User: The target is thiamine phosphate synthase from Maritalea.

Target sequence: MRAQIYLITPPDAEPAFASTLQSVLKGTEVAAVLIQRGEREDDAYLEVAKALIPIAQNAGAAALLDNMPEAVNKLGADGVHMTGAAKEILNAVKSLKPASIVGAGGIHSKHDAMTKGELNVDYVFFGHLAPSKAADEFTPEELADWWAETMEIPAVGFDPEQTDTKVRFEFRALRENVWSAQDPATRLKQILGAAE

Starting nanobody, numbered sequentially: QVQLVESGGGLVQAGGSLKVSCAASGRTFSDLSFAWFRQAPGKEREFVSGINRDGNTRYADSVKGRFTISRDNTKNTVSLQMDSLKPEDTAVYYCAATPLRLINVKSEYFYDYWGQGTQVTVSS

Structure prediction before any mutation:
Amino acid sequence: MRAQIYLITPPDAEPAFASTLQSVLKGTEVAAVLIQRGEREDDAYLEVAKALIPIAQNAGAAALLDNMPEAVNKLGADGVHMTGAAKEILNAVKSLKPASIVGAGGIHSKHDAMTKGELNVDYVFFGHLAPSKAADEFTPEELADWWAETMEIPAVGFDPEQTDTKVRFEFRALRENVWSAQDPATRLKQILGAAE
Amino acid sequence: QVQLVESGGGLVQAGGSLKVSCAASGRTFSDLSFAWFRQAPGKEREFVSGINRDGNTRYADSVKGRFTISRDNTKNTVSLQMDSLKPEDTAVYYCAATPLRLINVKSEYFYDYWGQGTQVTVSS
Repeated sequence: MRAQIYLITPPDAEPAFASTLQSVLKGTEVAAVLIQRGEREDDAYLEVAKALIPIAQNAGAAALLDNMPEAVNKLGADGVHMTGAAKEILNAVKSLKPASIVGAGGIHSKHDAMTKGELNVDYVFFGHLAPSKAADEFTPEELADWWAETMEIPAVGFDPEQTDTKVRFEFRALRENVWSAQDPATRLKQILGAAE
Repeated sequence: QVQLVESGGGLVQAGGSLKVSCAASGRTFSDLSFAWFRQAPGKEREFVSGINRDGNTRYADSVKGRFTISRDNTKNTVSLQMDSLKPEDTAVYYCAATPLRLINVKSEYFYDYWGQGTQVTVSS
């Protein structure tokens, strides 16, 4: 089974990034776009999210916000990616599901994965958007392989330099391996073509 | 928890019309978003049309203007009216459902419930 694409925007994207995102998404099968917050303040992040949500949705992808569940309905996003504490994730699940997607990341161990997975999230994400200060017990690939043998909840995992992954990922997360290319649209198509 | 049963498939000549229907049971129909997917022999399953729980509709470019999706909350059915059929529309058509609102999502991974499919064959 071919993995679905989970495309993560640059942490410093501005509203003008909309044209680049639109170009990259054209003619491709991207399942979800995570609009990464980075280190932006709320107002700046919301401005980027407002610009990018319709770009993702017009291309047929789910638009996901980064750790801002209160904005999902207000901005018309499809869901939120949560990396915080289990209590914060549970609150997002209670307020947003089943109509909106709630995913869980910030997972450092199998115990973390089990704790967050028991909250009725729609997916778990193995890997980190930014460098983590907590030590990881296992690699994201090891966690994803273990998760696939143990749980039914879909997993997302990075594949920064390769276009194929183990069949244990339902979603392939892509970011700088797309955006750092001179022509990101062509790069994404190359990644997708090599994954067959 | 949700059961989907497609009907209405069959053989039709190019240029003709056909209506496929999907009956849903086991959960409150009005809380579900629906889509039709299709799979031709030797090809990957592809999105055809969707209608979300709010009634907003979506269409793949290849069927836009020819196909019409609708839902009937009193009969708990979703229908796909297919007009101006082409041989390229020949496929097994699948009904899929999710409690997600899905503003405009095409990926099959977001649909939790699937029917068994109904064959549509368009002869030249």

Expert: All structures and binding outcomes here come from computed predictions, not measurements.

User: What do P99D and S107R, both in CDR3, do to the interaction?

Expert: They are predicted to loosen it greatly. P99 originally rests against target P98, while S107 hydrogen-bonds to target Q4 beside A31. Arginine may be too large there, but the variant has no reliable pose to check.

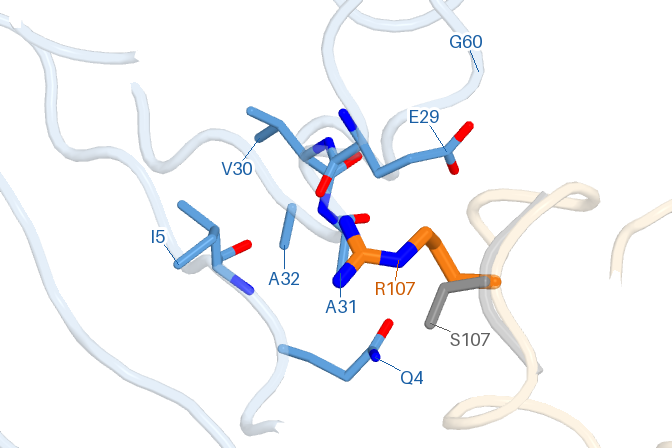
S107R overlaid on the earlier pose near target Q4 and A31, with the old side chain gray, the new orange and target residues blue. In every panel, a dashed line is a polar contact in that particular model; the text follows the consensus of the predictions, so the two can differ.

User: Do R53W, V105N, S107Q and Y109Q make the binder stickier?

Expert: No, far less sticky in the prediction, with no dependable pose. Before, CDR2's R53 grazes target A99, V105 meets target A62, and Y109 lies against target M1, Q4, E170 and F171. Polar replacements at 105 and 109 plausibly sacrifice nonpolar contact.

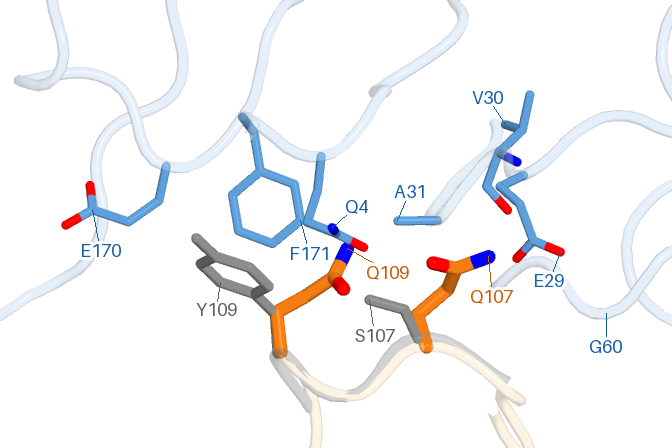
Y109Q and S107Q overlaid on the earlier pose near target Q4, A31, E170 and F171.

User: How do N104A and Y109H affect the bound state?

Expert: It is predicted to be destabilised. Alanine loses N104's hydrogen bond to the target's Q57 backbone. H109 hydrogen-bonds to target E170 but leaves M1, and binder F110 loses target F171. Binder R58 gains bonds to the target backbone, apparently without compensating.

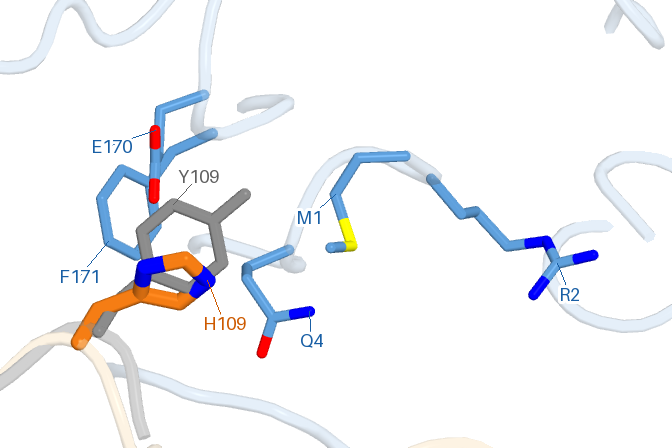
Y109H beside target M1, Q4, E170 and F171.

User: What happens to the interaction with R27L and L100Y?

Expert: It loosens sharply in the model, leaving the pose uncertain. CDR1's R27 only brushes target P98, whereas L100 nestles against target S100 and I101, so the bulkier tyrosine is the likelier culprit.

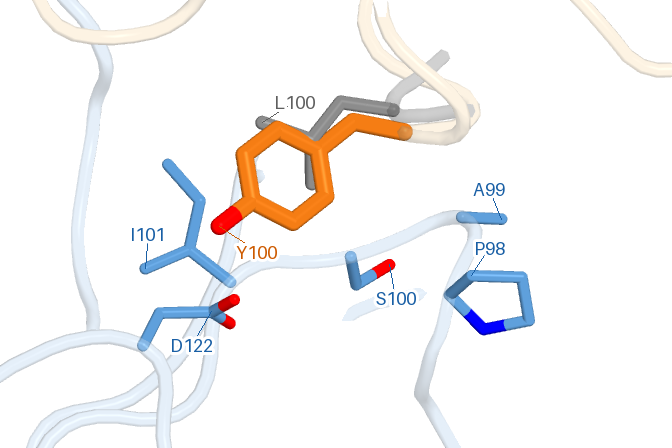
L100Y overlaid on the earlier pose near target S100 and I101.

User: Is the binder stickier with R53I and R58H?

Expert: Yes, it is predicted to be stickier, and this becomes the current lead. Position 53 loses its faint touch on target A99, and neither new CDR2 residue holds a steady contact, so the contacts leave the gain unexplained.

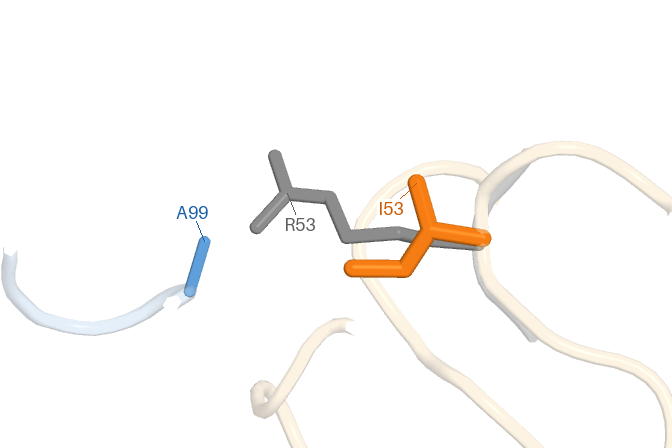
R53I near target A99.

User: How would you characterise the bound state with L102H, N104S, Y109R and F110V?

Expert: Strongly destabilised, by prediction, and no pose is trustworthy. In the current lead, L102 skims target D78, N104 bonds to target Q57, and both aromatics lean on target F171, with F110 also covering A31, A62 and I101. Removing both rings probably strips away much of the hydrophobic contact.

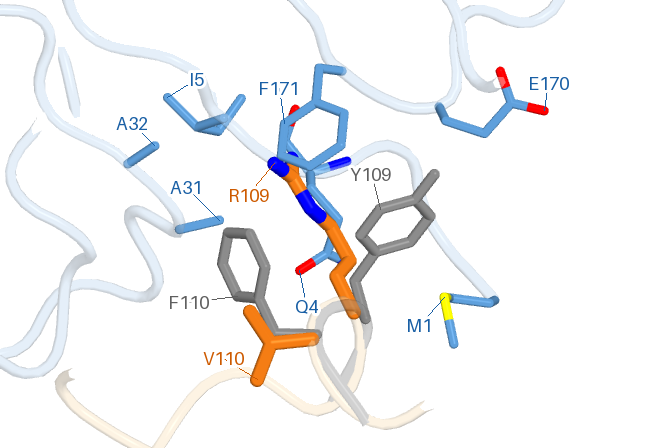
Y109R and F110V overlaid on the earlier pose near target Q4, A31 and F171.

User: What do L102Y and Y109Q do to the interaction?

Expert: The predicted interaction is much looser, with no settled pose. L102 contributes little contact beforehand, while Y109 spans target Q4, P154, E170 and F171. Glutamine may be a poor substitute for that broad ring, though tyrosine at 102 could also interfere.

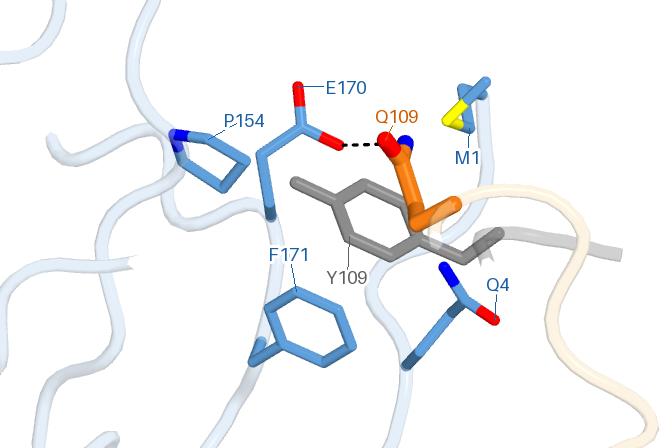
Y109Q near target Q4, P154, E170 and F171.

User: Do R27W and N104Q add stickiness?

Expert: No, the binder is expected to be less sticky. Position 27 makes no lasting contact either way. The longer Q104 touches target Q57 but trades the bond to its backbone for one to target N58, possibly a poorer exchange.

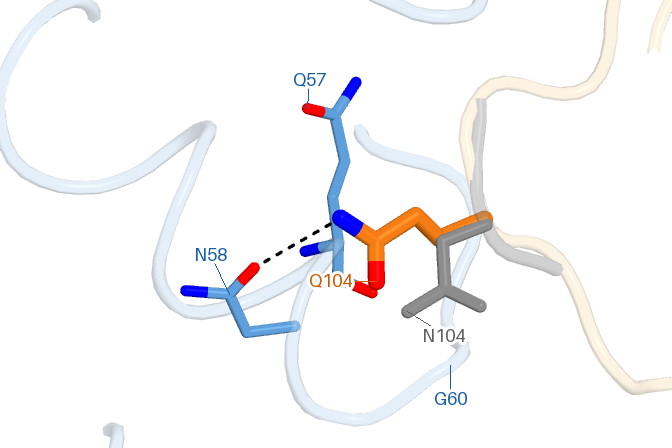
N104Q beside target Q57, N58 and G60.

User: What is the impact of I103S and Y109F on the bound state?

Expert: It is stabilised in the prediction, and both substitutions enter the current lead. S103 keeps isoleucine's contact with target Q57 and backbone bond to target D78, adding hydrogen bonds to both. A hydroxyl seems to suit these polar neighbours. F109 retains target Q4, E170 and F171, though it leaves P154, and framework E44 loses its salt bridge to target R2.

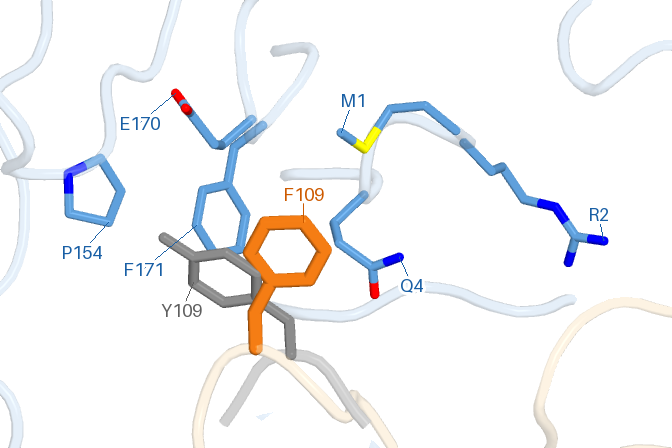
Y109F beside target Q4, P154, E170 and F171.

User: Say what S103G, S107G, F109Y and F110L do to the interaction.

Expert: They loosen it severely in the model, and no credible pose emerges. The glycines remove hydroxyls from serines that bond to target Q57, D78 and Q4, and may make CDR3 floppier. Leucine also replaces the ring covering target A62, I101 and F171. Their separate effects are unknown.

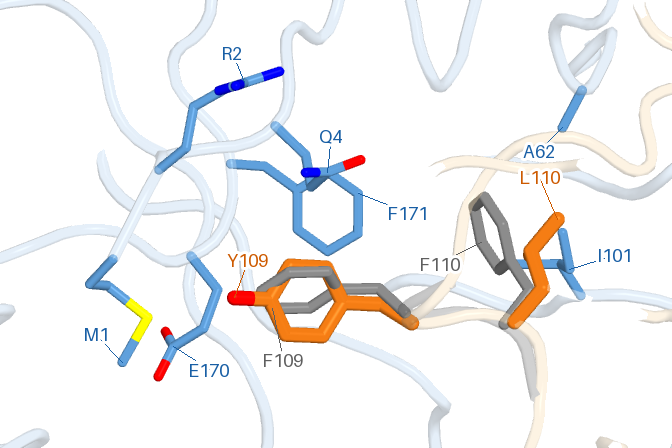
F109Y and F110L overlaid on the earlier pose near target Q4, A62, I101 and F171.

User: Do R27S, L102R, N104P and K106L make it stickier?

Expert: Yes, predicted stickiness rises, and all four join the current lead. Where leucine only skims target D78, R102 lies along target G76, A77 and D78 and hydrogen-bonds to N73. L106 keeps the backbone bond to target G60 and adds contact with E29. Binder H58 now bonds to the target's N58 backbone and touches A59 and G60.

S27 makes no steady contact, and both P104 and S103 lack the earlier bonds to target Q57. Proline may instead stiffen the loop, but no substitution can be credited alone.

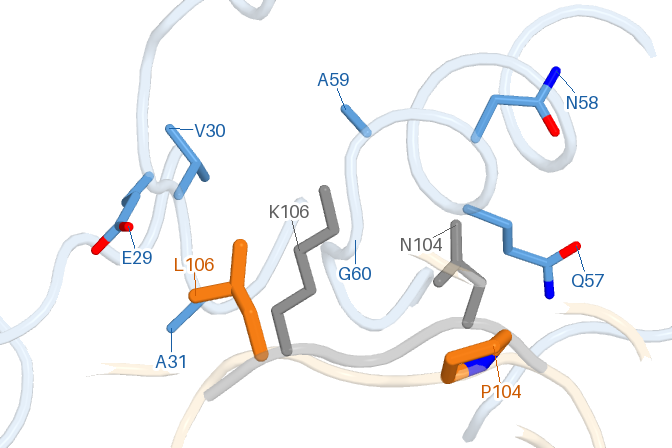
K106L and N104P near target E29, Q57 and G60.

User: How does the bound state respond to L106G and F109Y?

Expert: It is predicted to be greatly destabilised. G106 loses leucine's hold on target E29 and G60, including the backbone bond, and binder H58 disengages, although R102 gains a salt bridge to target D78. Y109 keeps phenylalanine's contacts and adds target P154, so suspicion falls mainly on the glycine.

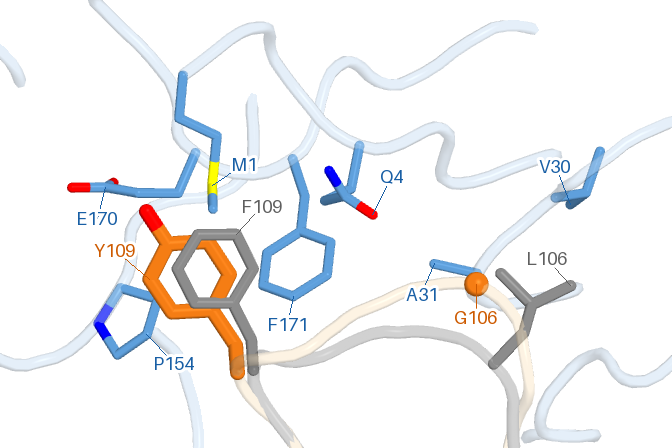
F109Y and L106G near target Q4, A31, E170 and F171.

User: What do L100W and L106Y do to the interaction?

Expert: They weaken it considerably in the prediction, and the pose shifts. W100 leaves target S100 and reaches A62, Y123 and F171, while Y106 abandons target E29 and G60 for M1. Binder R101 loses its backbone bond to target A99. The larger rings seem to push the loop out of register.

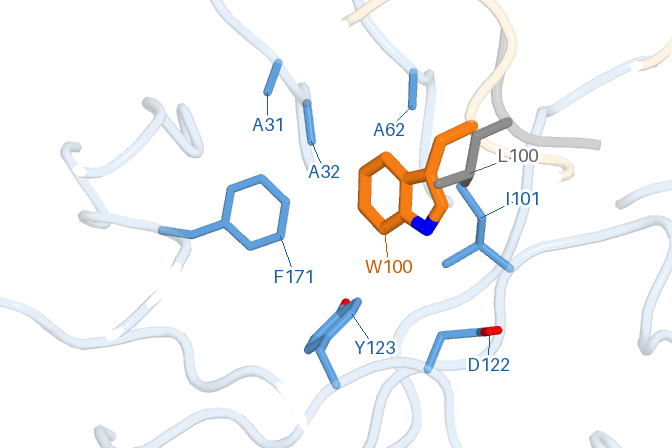
L100W near target A62, I101, Y123 and F171, with the old binder overlaid on the new pose.

User: Is it stickier with H58R and L106G?

Expert: No, the model makes it far less sticky. R58 merely grazes target Q57, giving up histidine's contacts with N58, A59 and G60. Binder V105 takes over the backbone bond to target G60 from position 106, while R102 loses target N73, G76 and D78. Leucine may help hold the loop in place.

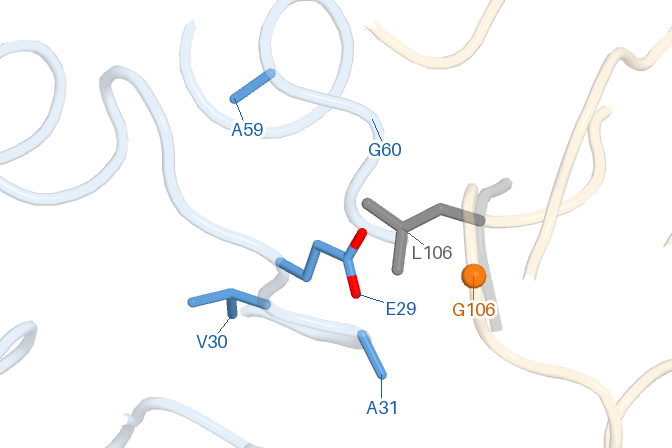
L106G beside target E29, A31 and G60.

User: How would you characterise the effect of L106F and S107G on the bound state?

Expert: A large predicted destabilisation. F106 touches more of the target, adding V30 and A31, but its backbone bond moves from G60 to Q4. G107 loses serine's bond to target Q4, and binder H58 disengages. The extra contact apparently cannot repay those losses.

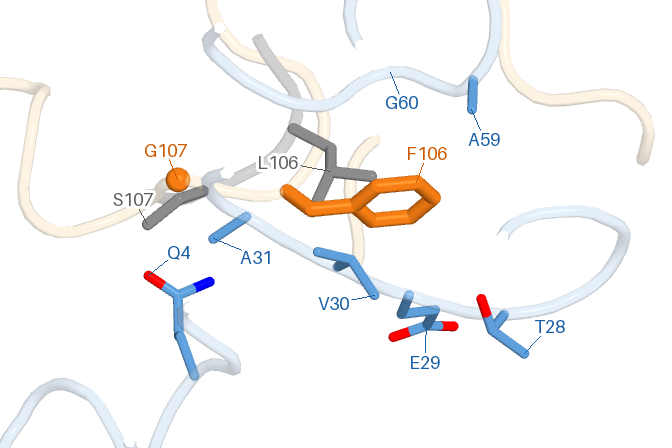
L106F and S107G near target Q4, E29, A31 and G60.

User: Which design comes out best, and what does this target want?

Expert: The best carries R27S, R53I, R58H, L102R, I103S, N104P, K106L and Y109F. It is predicted to bind far better than the start, with a confidently modelled interface.

Final sequence: QVQLVESGGGLVQAGGSLKVSCAASGSTFSDLSFAWFRQAPGKEREFVSGINIDGNTHYADSVKGRFTISRDNTKNTVSLQMDSLKPEDTAVYYCAATPLRRSPVLSEFFYDYWGQGTQVTVSS

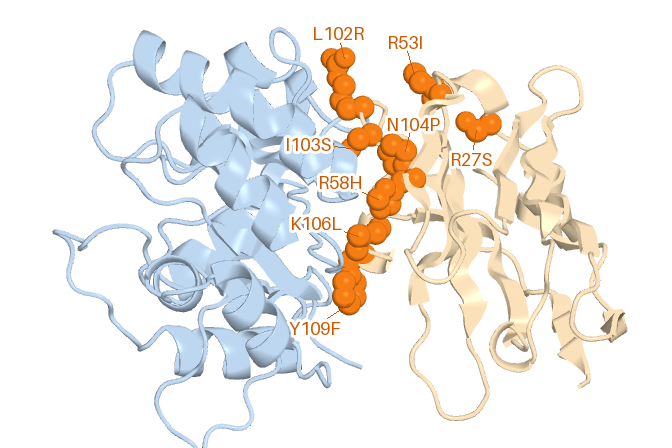
The final complex, with the target pale blue, the binder pale orange and changed side chains as orange spheres.

Every round combines substitutions, so preferences at single positions are inferences. The predictions favor an interface carried by CDR3, with aromatic F109 and F110 around target F171, and medium-sized hydrophobic L100 and V105 against target I101 and A62. L106 suits target E29 and G60, and backbone bonds from binder 101 and 106 to target A99 and G60 appear to set the register.

Polar partners want small hydroxyls, S103 for target D78 and S107 for target Q4, while the long R102 reaches target N73. In CDR2, H58 adds support along the target's N58 to G60 loop.

The predictions argue against larger rings at binder 100 or 106, glycine at 106 or 107, strongly polar replacements at 109, and smaller side chains at 110.